Designing an antibody against a polymerase nucleotidyl transferase domain-containing protein

The target is a polymerase nucleotidyl transferase domain-containing protein from the Patescibacteria group.

Target sequence: MDLQTIKQQALPVLKKHRVSRAAVFGSAVQGEMTAESDVDFLVELPNDVHGFDYIALKLDLEDELKKSLGRDVDVVEYKLIKPSLKSYILPTQMPIY

Starting antibody Fv, numbered sequentially along each chain: VH: EVKLVESGGGLVQPGGSLTLSCATSGFTLSFYYMYWVRQTPEKRLEWVAYIDTYDDDTYYSDAVKGRFTISRDNAKNTLFLQMSRLKSEDTAVYYCARFWMMFMDYWGQGTSVTVSS VL: DVVMTQTPLSLPVSLGDQASISCRSSQSLLDPDGNNLLHWYLQKPGQSPKLLIYKASNRASGVPDRFSGSGSGTDFTLKISRVEAEDLGVYFCSQGVEIYPVTFGGGTKLEIK

Predicted complex (target, then binder):
Amino acid sequence: MDLQTIKQQALPVLKKHRVSRAAVFGSAVQGEMTAESDVDFLVELPNDVHGFDYIALKLDLEDELKKSLGRDVDVVEYKLIKPSLKSYILPTQMPIY
Amino acid sequence: EVKLVESGGGLVQPGGSLTLSCATSGFTLSFYYMYWVRQTPEKRLEWVAYIDTYDDDTYYSDAVKGRFTISRDNAKNTLFLQMSRLKSEDTAVYYCARFWMMFMDYWGQGTSVTVSS
Amino acid sequence: DVVMTQTPLSLPVSLGDQASISCRSSQSLLDPDGNNLLHWYLQKPGQSPKLLIYKASNRASGVPDRFSGSGSGTDFTLKISRVEAEDLGVYFCSQGVEIYPVTFGGGTKLEIK
Repeated sequence: MDLQTIKQQALPVLKKHRVSRAAVFGSAVQGEMTAESDVDFLVELPNDVHGFDYIALKLDLEDELKKSLGRDVDVVEYKLIKPSLKSYILPTQMPIY
Repeated sequence: EVKLVESGGGLVQPGGSLTLSCATSGFTLSFYYMYWVRQTPEKRLEWVAYIDTYDDDTYYSDAVKGRFTISRDNAKNTLFLQMSRLKSEDTAVYYCARFWMMFMDYWGQGTSVTVSS
Repeated sequence: DVVMTQTPLSLPVSLGDQASISCRSSQSLLDPDGNNLLHWYLQKPGQSPKLLIYKASNRASGVPDRFSGSGSGTDFTLKISRVEAEDLGVYFCSQGVEIYPVTFGGGTKLEIK
């Protein structure tokens, strides 16, 4: 599955969940993707969702992305990237929007 | 197509100020680490400053820290380098560069800064 | 800081010659995935630097196959199998292991003897 297909299939799901900023990172961008590889997303989630609603939003987003792409996904929030990984992850992202 | 175009260089006296601009097109500026790199008269390449993505944290070489400010305006697709208290050692051609996949994949054409009394 | 040392500083050649440029780093440029984060840029006369080789051995888009990169860890080589007039300029190596700061070699000027 190439990056353009990932972008096209993920875009309506991301918009439905009110994701304000999104990118792909990891093996899919670096050309190291295997059939078993997860697709890794960076997202900015809505600021007005808390508690159980936040957990539900994130789980629904991951489930719908998994269904749309036909493989496991990993959703990482920009604001929760560990500082030690920031300079490794962010310079290698591919923007969705 | 990715384009980077620097402007704002010129001749300035020691202690003076200058603001360089880098007009970008062909990519979403807010997603990329962006660098200013300078080339000295001796033709050495030196990093000057960079701005990261998302948080827009800024980083500076020791040679310019406290004197230069990197910034960007994503709505105008423009990267800036505000330079103050300029020294003769700051004389160089200044490039903006897009940093992606751990290398600088696109460079501008450069703008010349000469600091001379 | 990762120190990058290039040799030679000047490399006079005749057109059609093979050219070889060395770059050494003060520390290993291997990342955990086994990639060598060593990159080559070419600055042609009157132009800005442009990416030539990334990750030690991968040619950037549009770079002819007469350019090849090799090496691992701390020692790297750029070879040009048959130098053409368009290959003249200054070659820089750079490391991508540490981005605060990114560092460059001192450059190698490829010129007609």

All structures and binding effects described here are computed, and none has been measured.

Mutant 1. Asparagine in place of H:Phe103 scores above the starting design. (H: and L: mark the antibody's heavy and light chains; residues without a prefix are the target's.) Neither side chain makes a lasting contact with the target from this spot in CDR-H3, so the contacts do not explain the gain. The mutant becomes the reference, the best design so far, on which the next swaps are made and judged.

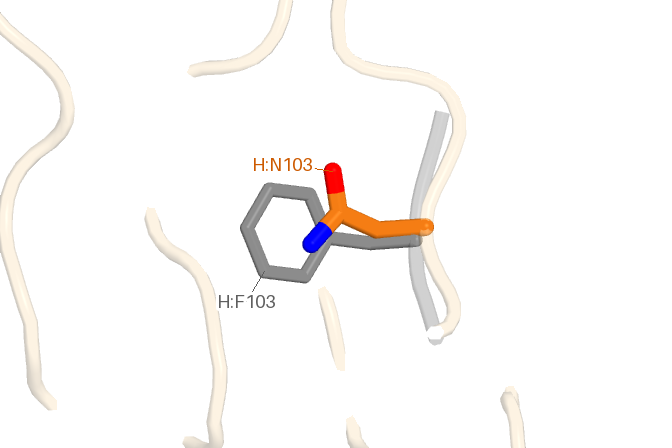
Asparagine in place of H:Phe103, with the old side chain gray and the new one orange; target residues, blue in these close-ups, are too distant to appear here. Only one of the repeated predictions is pictured each time, with dashes for its possible hydrogen bonds; a bond that most other predictions lack is treated as absent in the text.

Mutant 2. Glutamate in place of L:Asp31, together with threonine in place of L:Ile99, is predicted to diminish binding. In CDR-L1, the aspartate grazes Tyr88, while in CDR-L3 the isoleucine rests against Ser87. Neither replacement keeps its contact. L:Asp33 is no longer close to the like-charged Glu32, but any relief is apparently too small to compensate. Either swap could be responsible, and both are dropped.

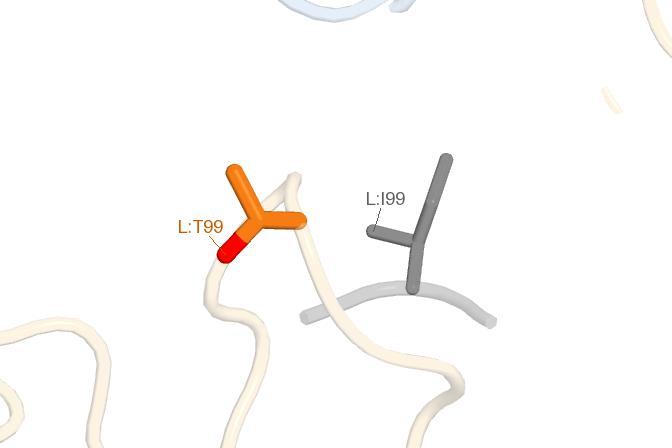
Threonine in place of L:Ile99, with the old binder laid onto the new pose and no target residue near enough to draw.

Mutant 3. With threonine in place of H:Tyr33 and asparagine in place of L:Asp31, the design scores far below the reference. The tyrosine, in CDR-H1, lies against Leu90 and Pro91, a nonpolar patch on a target helix, whereas the aspartate only brushes Tyr88. The mutant cannot be placed reliably on the target, so its contacts are unknown. Losing the ring is the likelier cause, although the swaps are not separated here. Neither is kept.

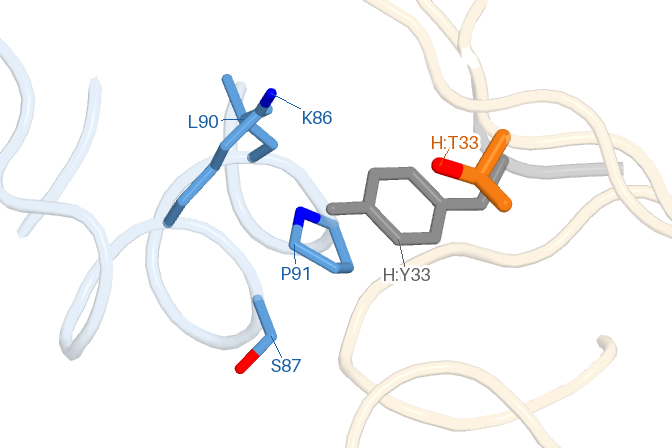
Threonine in place of H:Tyr33, shown with target Lys86, Ser87, Leu90 and Pro91.

Mutant 4. Isoleucine in place of H:Tyr54 is predicted to diminish binding sharply. From CDR-H2, the tyrosine packs against Arg21, Glu44, Tyr78 and Lys79 and hydrogen-bonds to Glu44. With isoleucine, no dependable binding arrangement emerges. A side chain that branches so close to the backbone may fit this loop poorly while offering nothing to replace the ring's contacts. The reference stands.

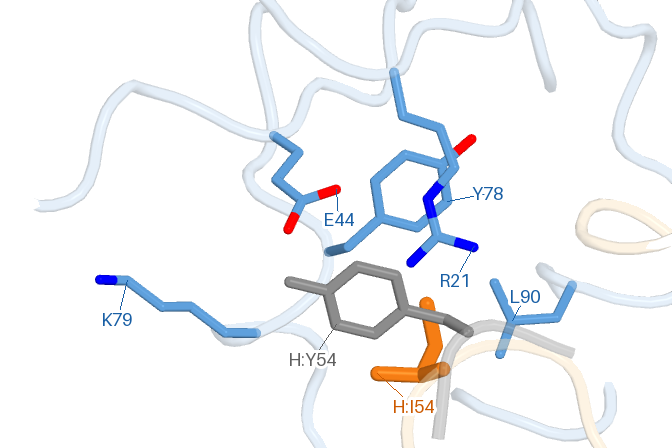
Isoleucine in place of H:Tyr54, shown with target Arg21, Glu44, Tyr78, Lys79 and Leu90.

Mutant 5. Putting isoleucine in place of L:Asn35 leaves the design scoring below the reference. Both versions of this CDR-L1 residue only skim Gln30 and Glu32. The differences lie elsewhere: H:Met102 loses Thr92, L:Ile99 loses Ser87, and L:Asp33 is no longer near Glu32. This suggests that a residue at the rim can matter by positioning its neighbours. The asparagine stays.

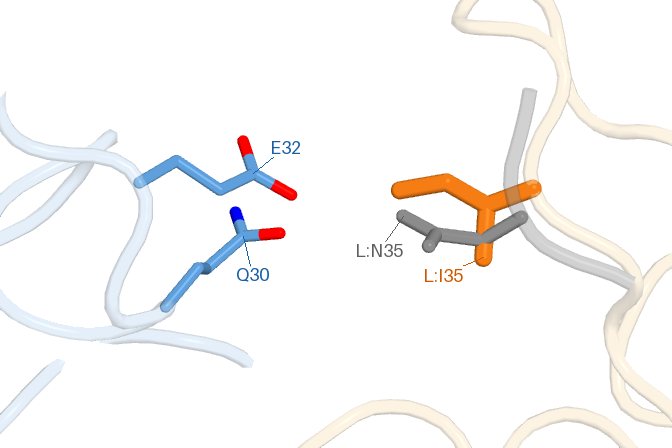
Isoleucine in place of L:Asn35, shown with target Gln30 and Glu32.

Mutant 6. Proline in place of H:Tyr54 and proline in place of L:Glu98 are together predicted to boost binding. H:Pro54 gives up the tyrosine's hydrogen bond and packs against Tyr78 and Leu90. In CDR-L3, where the glutamate had no stable partner, L:Pro98 meets Ser87 and Tyr88, and neighbouring L:Ile99 now reaches Tyr88 too. H:Thr53 loses Leu90 and H:Met102 loses Thr92, while the like-charge encounter between L:Asp33 and Glu32 disappears.

Proline restricts the backbone, and its ring sits well against aromatic faces, so both swaps could plausibly help. Their shares cannot be separated, but the result shows that tyrosine is not indispensable at H:54. Both prolines enter the reference.

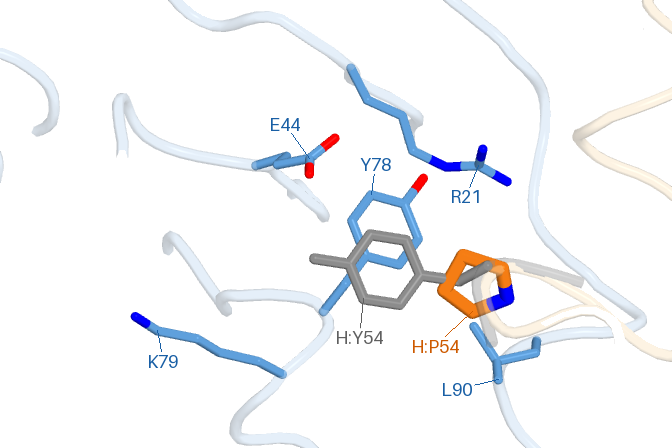
Proline in place of H:Tyr54, shown with target Arg21, Glu44, Tyr78, Lys79 and Leu90.

Mutant 7. Leucine in place of H:Met102 scores below the reference. The methionine, in CDR-H3, spans Tyr88 and Pro91. Leucine keeps Pro91 but trades Tyr88 for Thr92, and L:Ile99 also loses its hold on Tyr88. Both residues are hydrophobic, so shape is the probable difference: the longer, unbranched methionine seems better able to complete the packing around Tyr88. It is retained.

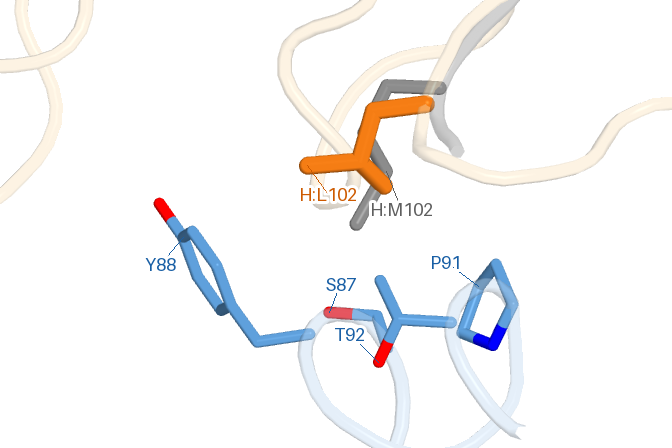
Leucine in place of H:Met102, shown with target Ser87, Tyr88, Pro91 and Thr92.

Mutant 8. With phenylalanine in place of H:Trp100, the design scores about level with the reference. This CDR-H3 tryptophan touches Val29 and Thr92 and hydrogen-bonds to the backbone of Gln93. Phenylalanine has no donor for that bond and packs against Thr92 and Met94, while H:Pro54 gains contact with Arg21. Either the hydrogen bond is worth little or the new packing offsets it. With no clear gain, tryptophan stays.

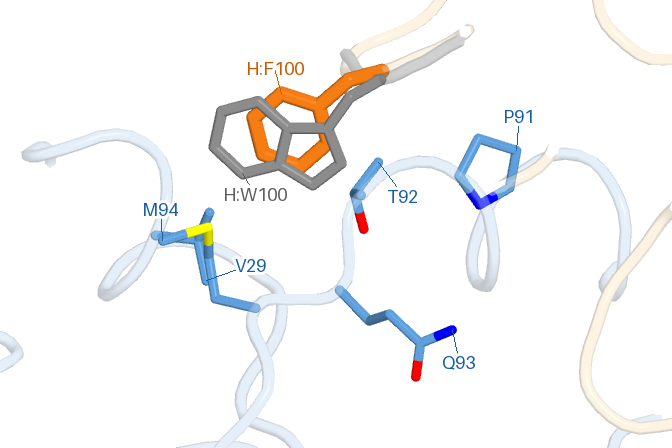
Phenylalanine in place of H:Trp100, shown with target Val29, Pro91, Thr92, Gln93 and Met94.

Mutant 9. Combining phenylalanine in place of H:Pro54 with leucine in place of H:Met102 is predicted to diminish binding. The phenylalanine leaves Leu90 and covers Arg21, Glu44, Tyr78 and Lys79, much as the original tyrosine did. H:Asp52 and H:Asp57 gain salt bridges to Lys86, and H:Thr53 regains Leu90. The leucine again exchanges Tyr88 for Thr92. Since it was unfavorable alone, the phenylalanine cannot be assigned the blame, but the added contacts do not rescue the design. Both swaps are discarded.

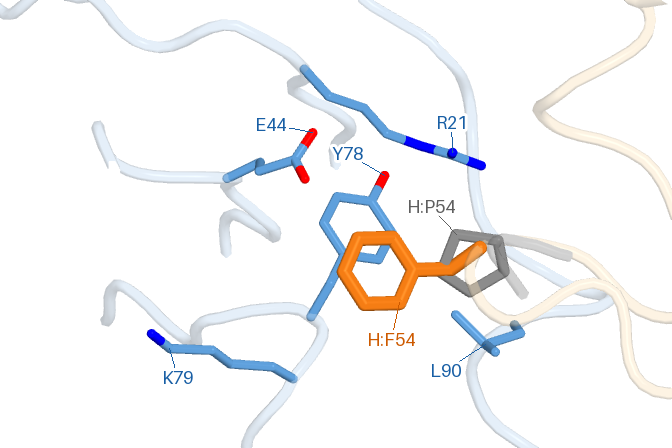
Phenylalanine in place of H:Pro54, shown with target Arg21, Glu44, Tyr78, Lys79 and Leu90.

Mutant 10. Arginine in place of H:Tyr32, paired with tyrosine in place of L:Pro98, scores far below the reference. Before the swaps, the CDR-H1 tyrosine rests on Pro95 and the proline on Ser87 and Tyr88. Afterwards, the antibody's placement is too uncertain to read contacts from. A flexible, charged arginine may be a poor partner for Pro95, and a bulky tyrosine may crowd the helix at Ser87. Neither is carried forward.

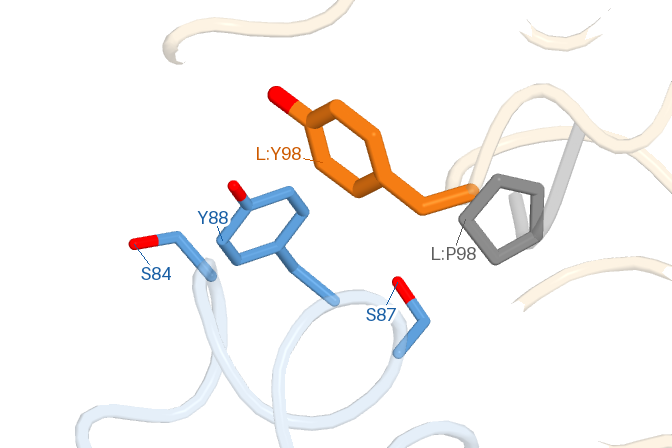
Tyrosine in place of L:Pro98, shown with target Ser84, Ser87 and Tyr88.

Mutant 11. Tyrosine in place of H:Phe31 and glutamine in place of L:Tyr100 yield a design that scores above the reference. The CDR-H1 ring still lies between the strand residues Arg21, Ala22 and Ala23 and the loop residues Gln93 and Pro95, and its backbone still bonds to Gln93. It loses Tyr97, but its new hydroxyl can hydrogen-bond to the backbone of Ala22, and H:Pro54 picks up Arg21. L:100, in CDR-L3, has no lasting target contact in either form. The new bond is an attractive explanation, though an indirect contribution from the glutamine remains possible. Both swaps join the reference.

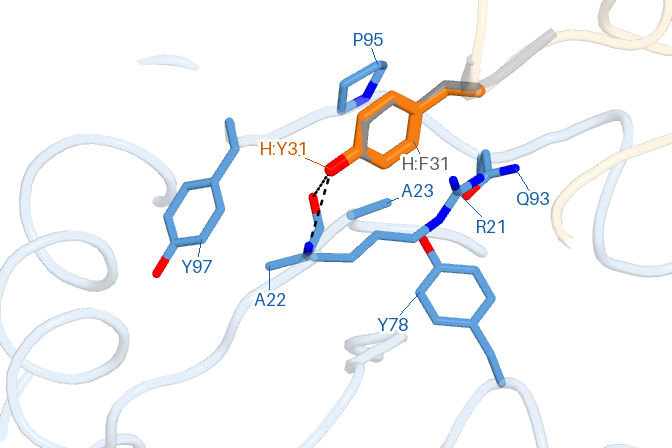
Tyrosine in place of H:Phe31, shown with target Arg21, Ala22, Ala23, Tyr78, Gln93, Pro95 and Tyr97.

Mutant 12. Glutamate in place of H:Pro54, along with alanine in place of H:Asp55, is predicted to diminish binding. The glutamate forms a salt bridge with Arg21 but gives up the proline's packing against Arg21, Tyr78 and Leu90. Alanine loses the bridge to Lys86, which H:Asp56 takes over. H:Thr53 trades its hydrogen bond to Arg21 for contact with Leu90, H:Trp100 loses Val29 and Thr92, and L:Asp33 comes near Glu32 again. Salt bridges that compete with water may not repay so much lost packing. The reference is unchanged.

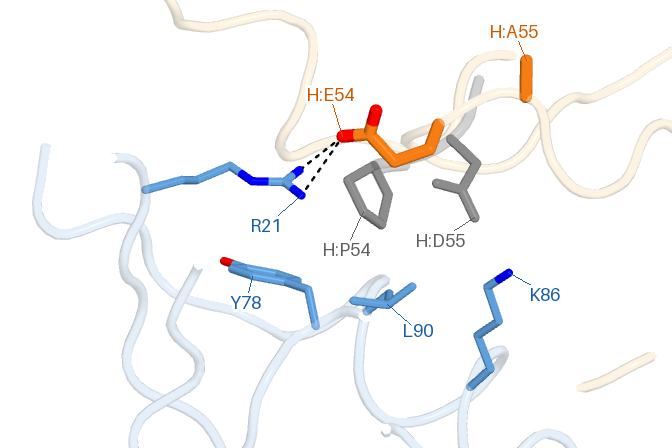
Glutamate in place of H:Pro54 and alanine in place of H:Asp55, shown with target Arg21, Tyr78, Lys86 and Leu90.

Mutant 13. With glutamate in place of H:Ser30 and phenylalanine in place of H:Tyr31, the design scores below the reference. H:30 bonds to Arg21 through its backbone either way, and the added charge makes no salt bridge. Phenylalanine regains Tyr97 but loses both the packing and the hydrogen bond at Ala22, while L:Ile99 slips off Tyr88. This fits a useful role for the hydroxyl, although the accompanying glutamate prevents a clean test. Neither swap is kept.

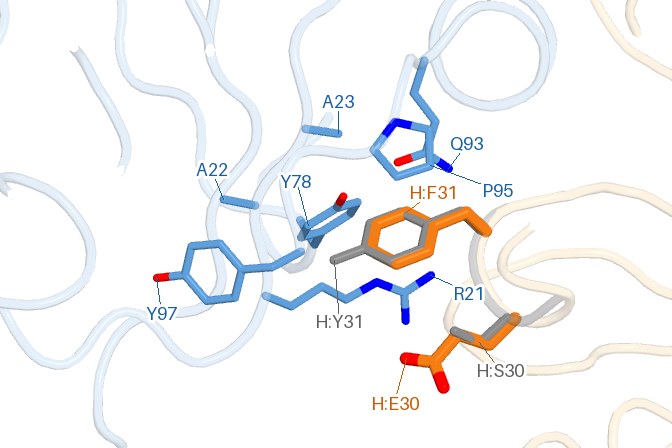
Phenylalanine in place of H:Tyr31 and glutamate in place of H:Ser30, shown with target Arg21, Ala22, Ala23, Tyr78, Gln93, Pro95 and Tyr97.

Mutant 14. Aspartate in place of H:Tyr31 and serine in place of L:Pro98 are predicted to diminish binding greatly. The aspartate bridges to Arg21 and keeps Pro95 and the backbone bond to Gln93, but no longer reaches Ala22 or Ala23. The serine holds neither Ser87 nor Tyr88. H:Trp100 loses Val29 and Thr92, and L:Ile99 loses Tyr88. L:Asp31 now packs against and hydrogen-bonds to Tyr88, and H:Met102 gains Thr92, but these seem poor compensation for weakening two packed sites at once. Both swaps are dropped.

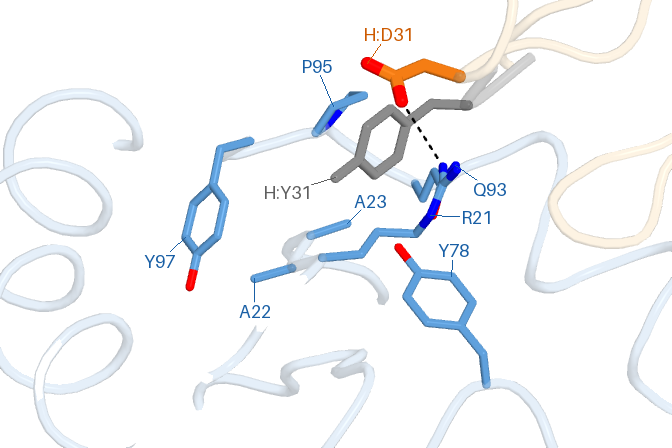
Aspartate in place of H:Tyr31, shown with target Arg21, Ala22, Ala23, Tyr78, Gln93, Pro95 and Tyr97.

Mutant 15. Leucine in place of H:Tyr32 scores far below the reference. The tyrosine's one steady partner is Pro95, and leucine fails to keep it. Hydrophobicity alone is apparently insufficient here. A flat aromatic face probably suits the proline ring, and it may also support the loop that carries H:Tyr31. That would fit the result with arginine in mutant 10 as well. The tyrosine stays.

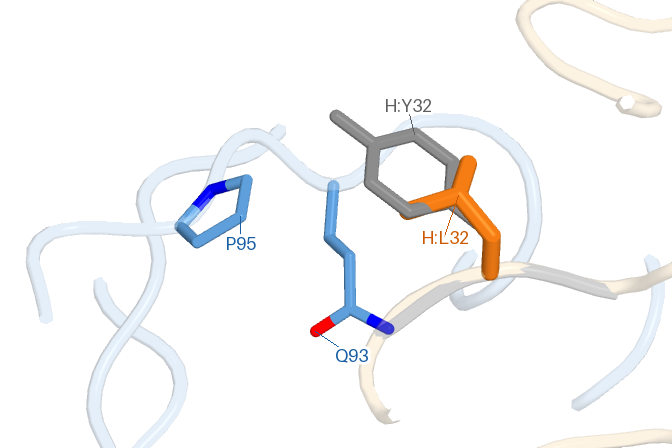
Leucine in place of H:Tyr32, shown with target Gln93 and Pro95.

The best design overall is mutant 11, which carries H:Tyr31, H:Pro54, H:Asn103, L:Pro98 and L:Gln100. It scores far above the starting antibody, and its interface is modelled with confidence.

Final sequence: VH: EVKLVESGGGLVQPGGSLTLSCATSGFTLSYYYMYWVRQTPEKRLEWVAYIDTPDDDTYYSDAVKGRFTISRDNAKNTLFLQMSRLKSEDTAVYYCARFWMMNMDYWGQGTSVTVSS VL: DVVMTQTPLSLPVSLGDQASISCRSSQSLLDPDGNNLLHWYLQKPGQSPKLLIYKASNRASGVPDRFSGSGSGTDFTLKISRVEAEDLGVYFCSQGVPIQPVTFGGGTKLEIK

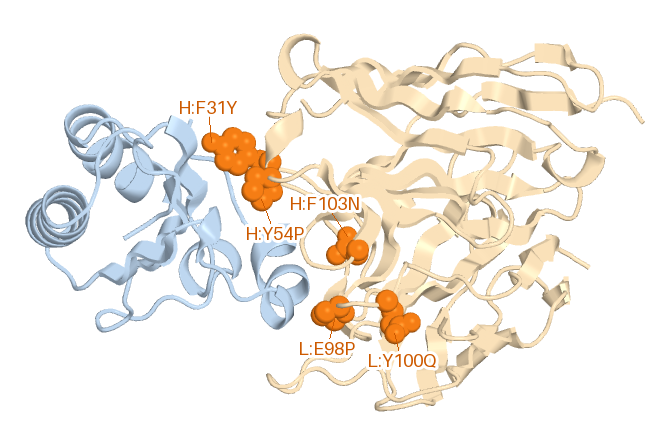
The whole final complex, with the target pale blue, the binder pale orange and the side chains that differ from the start as orange spheres.

For this target, the predictions favor aromatic rings along CDR-H1: H:Tyr31 between the Arg21–Ala23 strand and the Gln93–Pro95 loop, with a hydroxyl for Ala22; H:Tyr32 against Pro95; and H:Tyr33 over Leu90 and Pro91. Of these, only H:Tyr32 was changed on its own. In CDR-H3, they favor an aromatic at H:100, where tryptophan and phenylalanine do about equally well, and methionine over leucine at H:102. The untested H:Phe99 and H:Met101 also hold Pro91, and asparagine is preferred to phenylalanine at H:103, away from the contact surface.

The favored design pairs compact prolines at H:54, against Arg21, Tyr78 and Leu90, and at L:98, against Ser87 and Tyr88. L:Pro32, L:Ile99 and H:Met102 complete the nonpolar cover of Tyr88, and H:Asp55 supplies a salt bridge to Lys86. The predictions argue against isoleucine at H:54 or L:35, against removing the CDR-H1 rings, against uncovering Tyr88, and against trading packed side chains for acids that pair with Arg21.